The target is the molybdopterin converting factor from Bacteroidota.

Target sequence: MSNLIHIKAFGMIAEKMGKVSLELENPGSTAALKNELFAQFPVLKSMKFSLAVNKKLVMEDSELAPGVEVALLPPFSGG

Starting minibinder: DEEELSEEDLRALRILKVGFEDLLEIIDEETVEENAKALLRMIKSPRGRAYFRRAIEVLFGVELEEVSEEEFVRMFRRKYREFVRARQ

The two are predicted to dock like this:
């Protein structure tokens, strides 16, 4: 329970996932999170999206604290 | 506008506008400045696509080469405040 993180998905990402939210065991980092999401939702492998952790856009791999909220947003740079 | 936008350009603009509103929905007053700076860095990065950069310039009504970081933060904050007020 306390080791969960909270994922919110927006736009096309939510549509392709079939969910607007979910909880996952904290994978430890944003890179590990992406791998877990790709495993659970293979369609995301072919999509570009941006991450926001605790209400802040991230550009680099970051550690994830327990209970953090992560938003999956449409891409802002296209690449 | 002197040039007609392509279908791909129009789609990119719609996606960006929705994505920008989604970003405004998840941030708060304490993170507005940090997010404005992060967005600016993403747009100007070597990985940035010209059409996405152009879409931001259209959305904000500016030329990014001519706006300082402080000016962009101020414009972003204004958009955030407008967004919040529209939701009240």
């Amino acid at each position: 329970m306390s080791n969960l993180i909270h994922i919110k998905a927006f736009g096309m990402i939510a549509e392709k996932m079939g969910k607007v939210s979910l909880e996952l065991e904290n994978p430890g980092s944003t890179a590990a999170l992406k791998n877990e999401l790709f495993a659970q939702f293979p369609v995301l492998k072919s999509m570009k999206f941006s991450l926001a952790v605790n209400k802040k856009l991230v550009m680099e791999d970051s550690e994830l604290a327990p209970g953090v909220e992560v938003a999956l947003l449409p891409p802002f740079s296209g690449g | 506008d002197e040039e007609e936008l392509s279908e791909e350009d129009l789609r990119a603009l719609r996606i960006l506008k929705v994505g920008f509103e989604d970003l405004l929905e998840i941030i708060d007053e304490e993170t507005v400045e940090e997010n404005a700076k992060a967005l600016l860095r993403m747009i100007k990065s070597p990985r940035g696509r010209a059409y996405f950069r152009r879409a931001i310039e259209v959305l904000f009504g500016v030329e990014l080469e001519e706006v300082s970081e402080e000016e962009f933060v101020r414009m972003f904050r204004r958009k955030y405040r407008e967004f919040v007020r529209a939701r009240q």

All structures and binding changes here are computed predictions, not measurements.

Q: Round 1 makes Glu8Gly+Ile15Val+Ala38Ile. In binder helix 1, Glu8 has no steady contact and Ile15 grazes the target's Pro74; Ala38, in helix 2, rests on the target's Leu57. Does the variant gain or lose predicted affinity against the starting design?

A: It gains, and becomes the running best. Val15 meets the target's Pro75, Ile38 spans its Leu57 and Met59, and Gly8 stays clear. Fuller coverage of that hydrophobic patch plausibly helps, though no edit is tested alone.

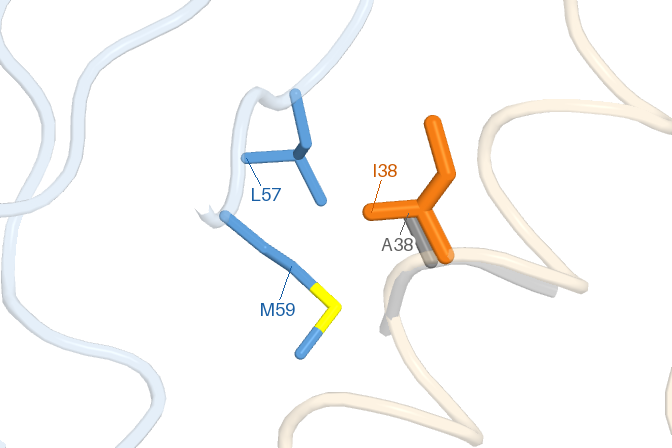
Ala38Ile by the target's Leu57 and Met59, with the old side chain gray, the new one orange and target residues blue. In every panel, a dashed line is a polar contact in that particular model; the text follows the consensus of the predictions, so the two can differ.

Q: Round 2 tries Asn35Gln+Met42Lys+Ile43Leu, all in helix 2. Asn35 hydrogen-bonds to the target's backbone at Lys55 and Leu57, Met42 covers its Leu57 and Met59, and Ile43 brushes its Phe76. Might we expect poorer binding?

A: Yes, far poorer, with no reliable placement on the target. Glutamine may be too long for those hydrogen bonds, and lysine brings charge to a greasy patch.

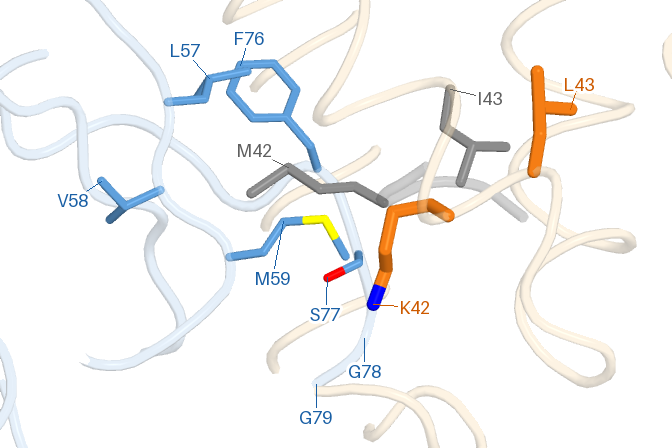
Met42Lys and Ile43Leu, overlaid on the earlier pose near the target's Leu57, Met59 and Phe76.

Q: Round 3 makes Gly19Glu+Thr31Glu+Asn35Leu+Phe52Ser. Gly19 skims the target's Pro74 and Phe76. Thr31 and Asn35 bond to its backbone around Lys55, and Phe52, in helix 3, lies against its Pro75 and Phe76. Could you tell me whether predicted affinity rises or falls?

A: It falls sharply, and the binder's position is again uncertain. Leucine's side chain cannot hydrogen-bond and serine offers little hydrophobic surface, so several anchors probably fail together.

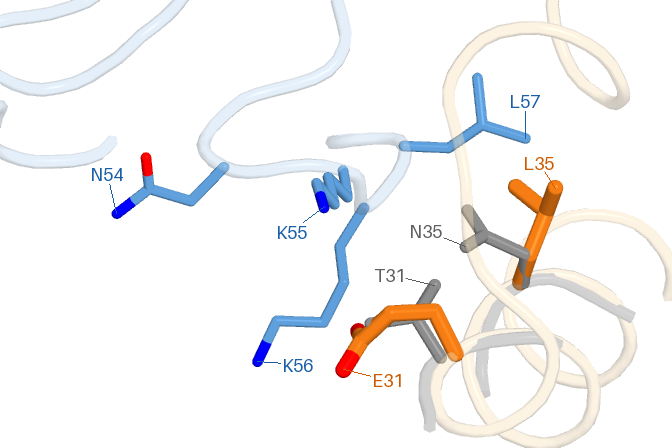
Thr31Glu and Asn35Leu, overlaid on the earlier pose beside the target's Lys55, Lys56 and Leu57.

Q: Round 4 brings Ile27Ser+Asp28Tyr+Phe52Ile. In the binder's loop after helix 1, Ile27 grazes the target's Lys55 and Asp28 forms a salt bridge with it. Phe52 sits on the target's Pro75 and Phe76. Is the predicted binding better, worse or equivalent?

A: Much worse. Ser27 loses touch, Tyr28 leans on Lys55 without pairing its charge, and the binder's Thr31 loses its hydrogen bond. Ile52 meets the target's Ser77 instead. Both polar anchoring and aromatic packing appear to suffer.

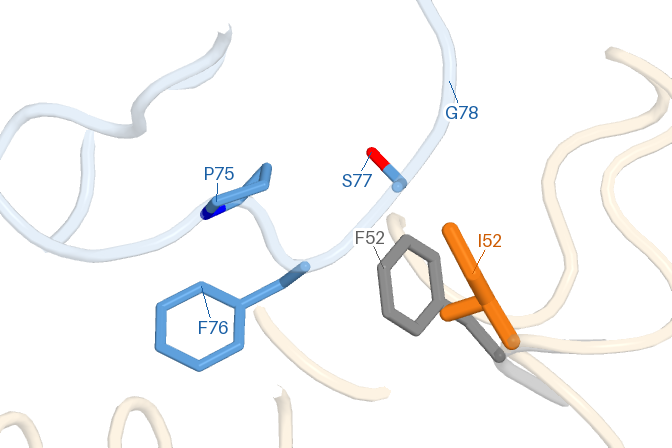
Phe52Ile beside the target's Pro75, Phe76 and Ser77.

Q: Round 5 is Arg41Phe, in helix 2, where the arginine lies along the target's Met59. Does it leave predicted binding intact?

A: Yes, essentially untouched, and the running best stands. Phe41 also contacts Met59, suggesting that an arginine's hydrocarbon stem and an aromatic ring serve equally here.

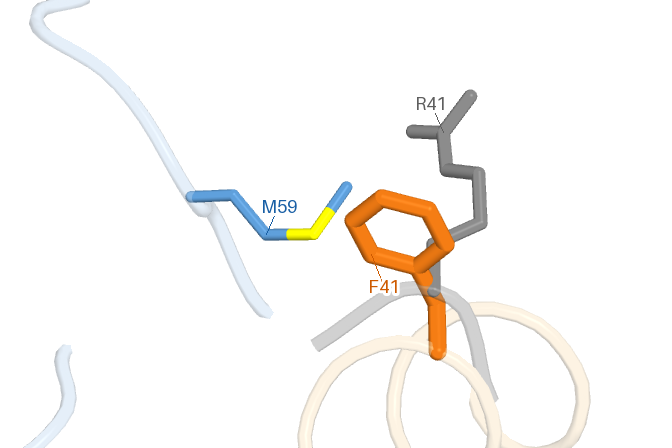
Arg41Phe next to the target's Met59.

Q: Round 6 is Glu57Ala, at a helix 3 position with no lasting target contact. Does it gain or lose predicted affinity compared with the running best?

A: It gains, and is carried forward. Ala57 makes no contact either. The binder's Arg47 now reaches the target's Gly78, while some helix 1 packing disappears, so the contacts do not explain the gain. Alanine may simply steady the helix.

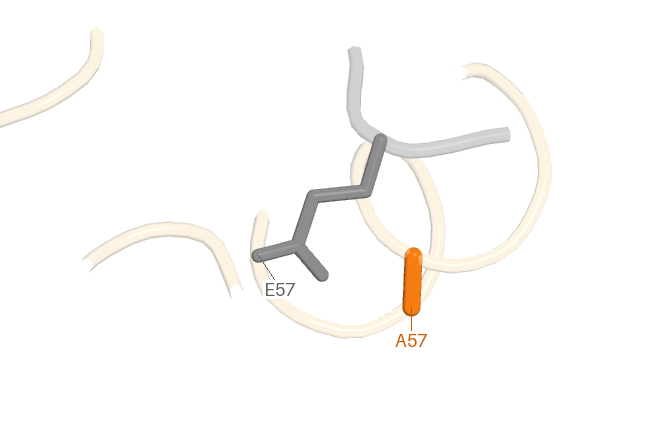
Glu57Ala, with the old binder overlaid on the new pose and no target residue near enough to draw.

Q: Round 7 tries Phe20Tyr+Asp22Lys+Leu23Ile+Ile43Gln. Phe20 and Ile43 brush the target's Phe76, Asp22 rests on its Phe10, and Leu23 on its Leu57. Should we expect weaker binding?

A: Yes, far weaker. Yet Tyr20 and Ile23 contact the target's Phe76, Gln43 bonds to its backbone, and Lys22 keeps Phe10. The binder's Met42 and Ile26 lose the target's Phe76 and Ala71, respectively. Perhaps the new contacts displace better ones, but the cause is unclear.

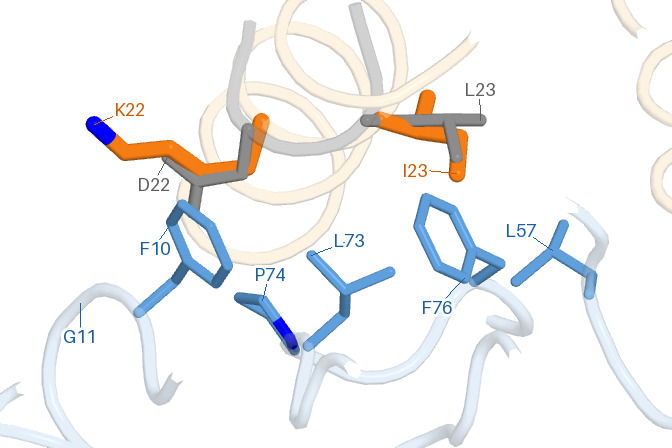
Leu23Ile and Asp22Lys near the target's Phe10, Leu57 and Phe76.

Q: Round 8 makes Val15Asn+Ile38Phe+Leu39Val. Val15 touches the target's Pro75, while in helix 2 Ile38 covers its Leu57 and Met59, and Leu39 its Leu57 and Phe76. Can you tell me which way predicted affinity moves?

A: It drops. Asn15 keeps Pro75 and Phe38 adds the target's Val58, but Val39 no longer reaches Leu57. The binder's Arg41 and Met42 also lose packing, so the large ring may crowd its neighbours.

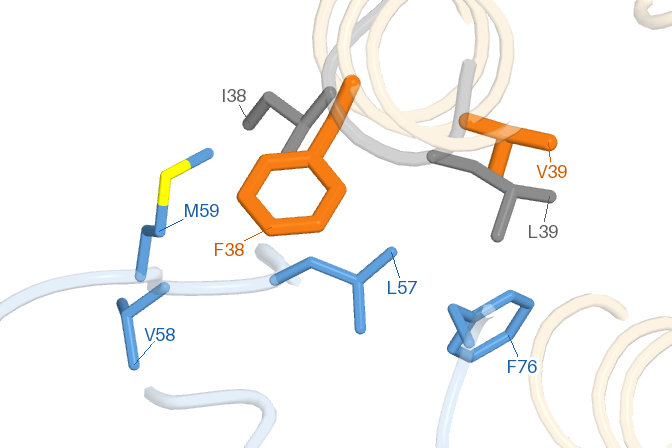
Ile38Phe and Leu39Val against the target's Leu57, Val58, Met59 and Phe76.

Q: Round 9 brings Asp22Val+Ile26Ala+Met42Leu. Asp22 and Ile26, in helix 1, share the target's Phe10, and Ile26 also meets its Ala71. Met42 spans its Leu57, Met59 and Phe76. Would you predict a better, worse or equivalent binder?

A: The prediction is worse. Val22 adds the target's Pro74, but Ala26 keeps only Phe10, Leu42 keeps only Phe76, and the binder's Asp28 loses its salt bridge. Shorter side chains probably leave hydrophobic surface uncovered.

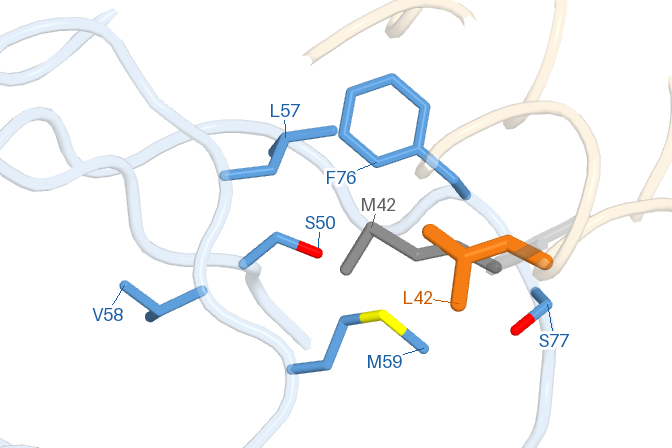
Met42Leu near the target's Leu57, Met59 and Phe76.

Q: Round 10 tries Ile38Val+Leu40Ala+Phe83His. Ile38 sits on the target's Leu57 and Met59, while Leu40 in helix 2 and Phe83 in helix 4 make no steady contact. Is binding expected to stay intact?

A: Yes, about the same, so the running best is unchanged. Val38 retains both partners, and Ala40 and His83 remain off the interface. A smaller branched side chain seems sufficient at position 38.

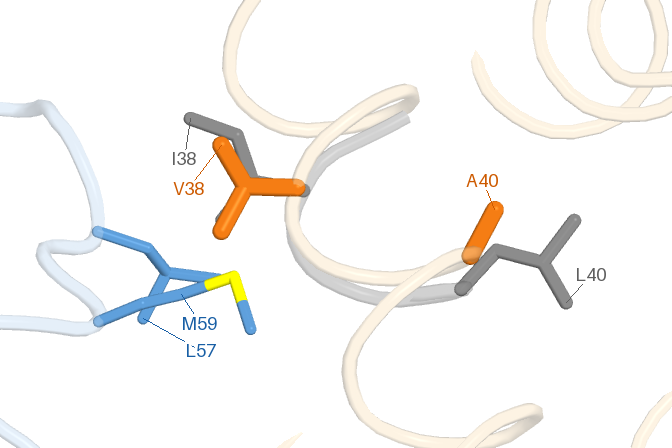
Ile38Val and Leu40Ala, with the target's Leu57 and Met59.

Q: Round 11 makes Asn35Asp+Ile38Trp+Phe52Met. Asn35 bonds to the target's backbone, Ile38 covers its Leu57 and Met59, and Phe52 contacts its Phe76. Is predicted affinity gained or lost?

A: It is lost by a wide margin, and no dependable complex emerges. Aspartate lacks asparagine's hydrogen-bond donor, tryptophan may be too bulky, and methionine gives up the ring. Any of these could contribute.

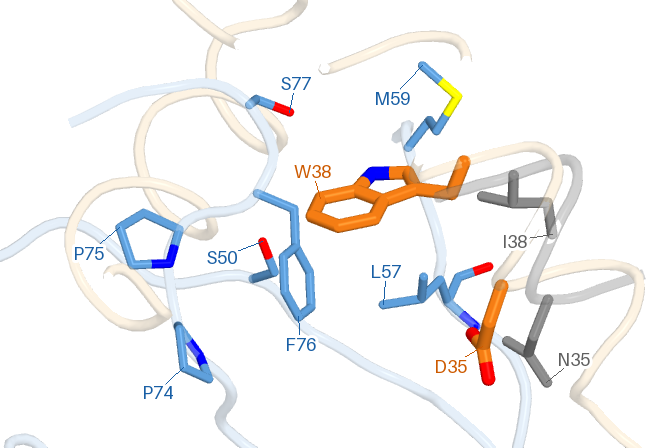
Ile38Trp and Asn35Asp, overlaid on the earlier pose near the target's Leu57, Met59 and Phe76.

Q: Round 12 brings Leu23Tyr+Ile38Val+Arg47Phe. Leu23 and Ile38 share the target's Leu57. Arg47, in helix 3, touches the target's Gly78 and sits near the like charge of its Lys48. Might predicted binding be poorer?

A: Yes, much poorer. Tyr23 reaches the target's Leu57, Leu73 and Phe76, Val38 keeps its partners, and Phe47 only skims Gly78. The binder's Leu39 and Met42 come off Leu57. Since Val38 is tolerated in round 10, suspicion falls on the other edits, perhaps on tyrosine wedging into the interface.

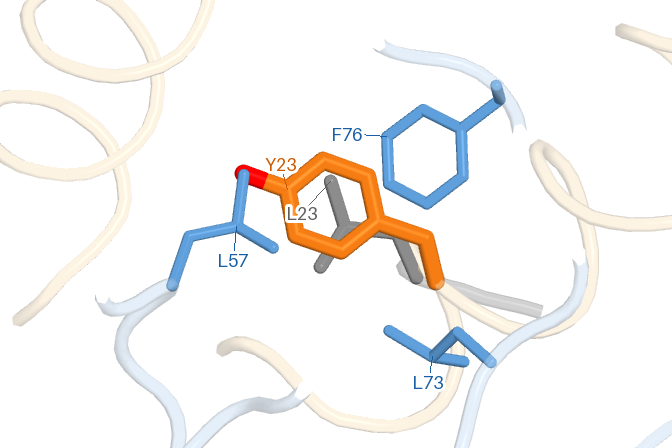
Leu23Tyr among the target's Leu57, Leu73 and Phe76.

Q: Round 13 tries Asn35Asp+Arg47Leu+Tyr51Asn+Phe52Arg. Asn35 holds the target's backbone at Lys55 and Leu57. In helix 3, Arg47 meets the target's Gly78, Tyr51 its Gly78 and Gly79, and Phe52 its Phe76. Would you tell me whether predicted affinity goes up or down?

A: It goes down. Asp35 bonds only to Leu57, consistent with its missing donor. Leu47 just grazes Gly78, and Asn51 and Arg52 lose steady contact. The aromatic rings probably give the target's tail a surface that these polar replacements cannot.

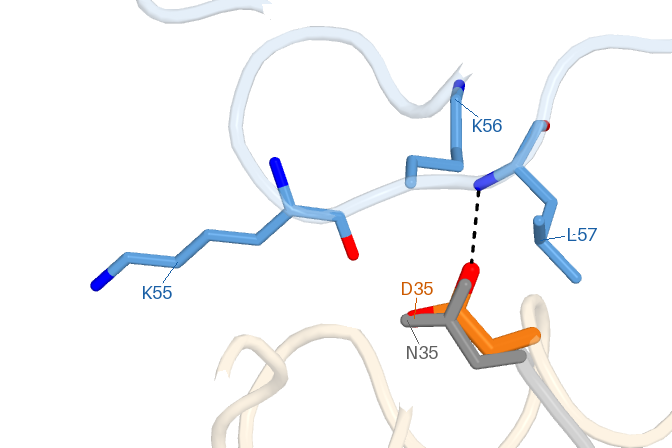
Asn35Asp beside the target's Lys55, Lys56 and Leu57.

Q: Round 14 makes Val18Asp+Lys37Arg+Pro46Ser+Ile56Val. These sit in helix 1, helix 2, the following loop and helix 3, respectively, and none has a steady target contact. Is the predicted binding better, worse or equivalent?

A: Better, and this becomes the running best. Only Asp18 touches the target, faintly, at Pro74. The binder's Leu16 gains the target's Phe76 and Phe52 gains its Ser77, while Arg47 and Tyr51 lose some packing. The helices may settle differently, but the contacts offer no clear explanation.

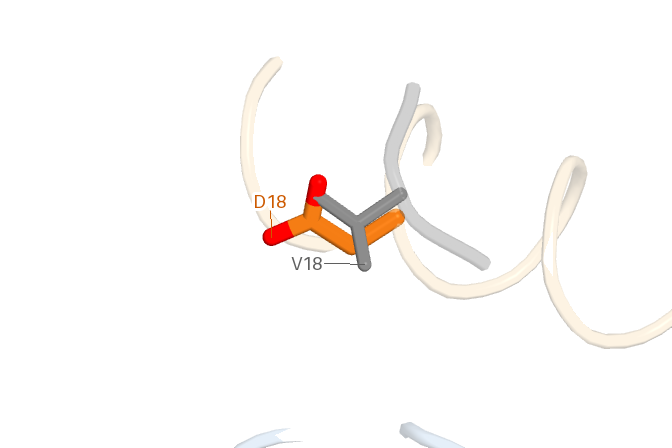
Val18Asp, with no target residue close enough to draw.

Q: Round 15 brings Phe20Met+Asp22Val+Ile26Ala, all in helix 1. Phe20 brushes the target's Phe76, Asp22 touches its Phe10, and Ile26 its Phe10 and Ala71. Does predicted binding survive intact?

A: No, it is badly impaired. Met20 still brushes Phe76 and Val22 adds the target's Leu73 and Pro74, but Ala26 loses both its partners. The binder's Asp28 loses its salt bridge, as in round 9, which shares Asp22Val+Ile26Ala. That pair may unseat the end of helix 1.

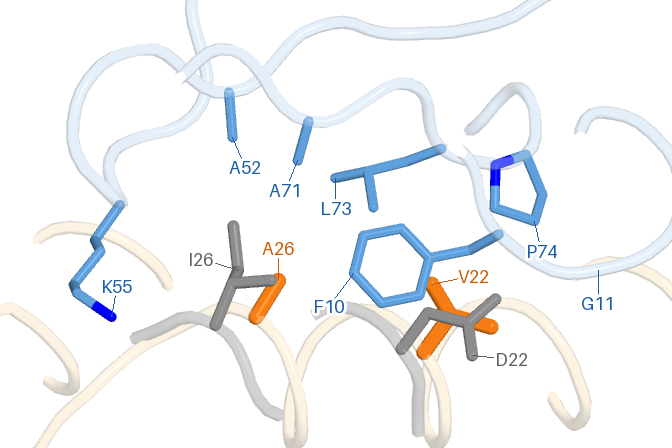
Asp22Val and Ile26Ala near the target's Phe10, Lys55, Ala71, Leu73 and Pro74.

Q: Round 16 tries Leu16Tyr+Phe20Trp+Glu25Ala+Leu39Ile. In helix 1, Leu16 contacts the target's Phe76, Phe20 grazes it, and Glu25 grazes its Phe10. Leu39 bridges its Leu57 and Phe76. Does the variant gain or lose predicted affinity?

A: It loses heavily. Tyr16 and Ile39 keep their partners, while Trp20 and Ala25 make no steady contact. The binder's Phe52 leaves the target's Phe76, and its Gly48 loses a backbone hydrogen bond to the target's Ser77. Larger rings may disturb the pocket around Phe76.

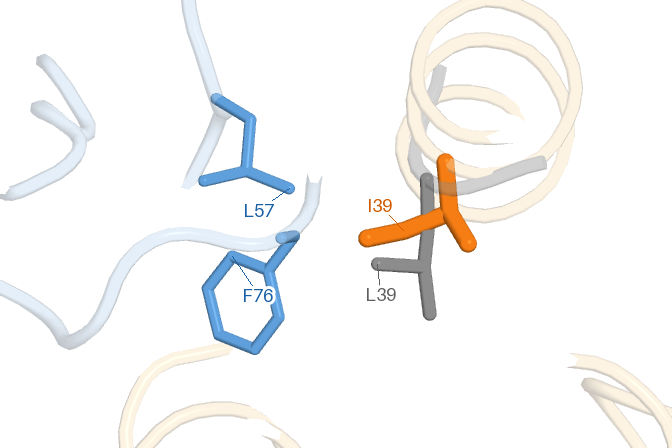
Leu39Ile with the target's Leu57 and Phe76.

The best design overall comes from round 14 and is predicted to bind far better than the start. It carries Glu8Gly+Ile15Val+Ala38Ile, Glu57Ala and Val18Asp+Lys37Arg+Pro46Ser+Ile56Val.

Final sequence: DEEELSEGDLRALRVLKDGFEDLLEIIDEETVEENARILLRMIKSSRGRAYFRRAVAVLFGVELEEVSEEEFVRMFRRKYREFVRARQ

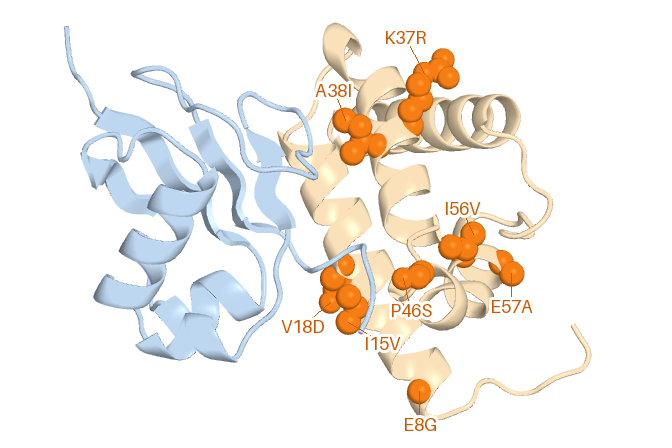
The whole final complex, with the target pale blue, the binder pale orange and side chains that differ from the start as orange spheres.

The predictions favor close hydrophobic cover of the target's Leu57, Met59 and Phe76. The binder supplies it with leucines at 16, 23 and 39, a long, flexible Met42, and isoleucine or valine at 38; position 41 accepts arginine or phenylalanine. The binder's Ile26 covers the target's Phe10 and Ala71, while its Tyr51 and Phe52 offer rings to the target's tail and its Gly48 bonds to that tail's backbone.

They also favor precise polar partners: the binder's Thr31 and Asn35 for the target's backbone around Lys55, and its Asp28 and Glu34 for the charges of the target's Lys55 and Lys56. Edits away from the interface can help too, for less evident reasons.

The predictions discourage replacing the binder's Asn35, Met42 or Phe52, shrinking Ile26, and putting large rings at 23 or 38, although all of these are tested only alongside other edits. New contacts tend not to pay when established ones are lost.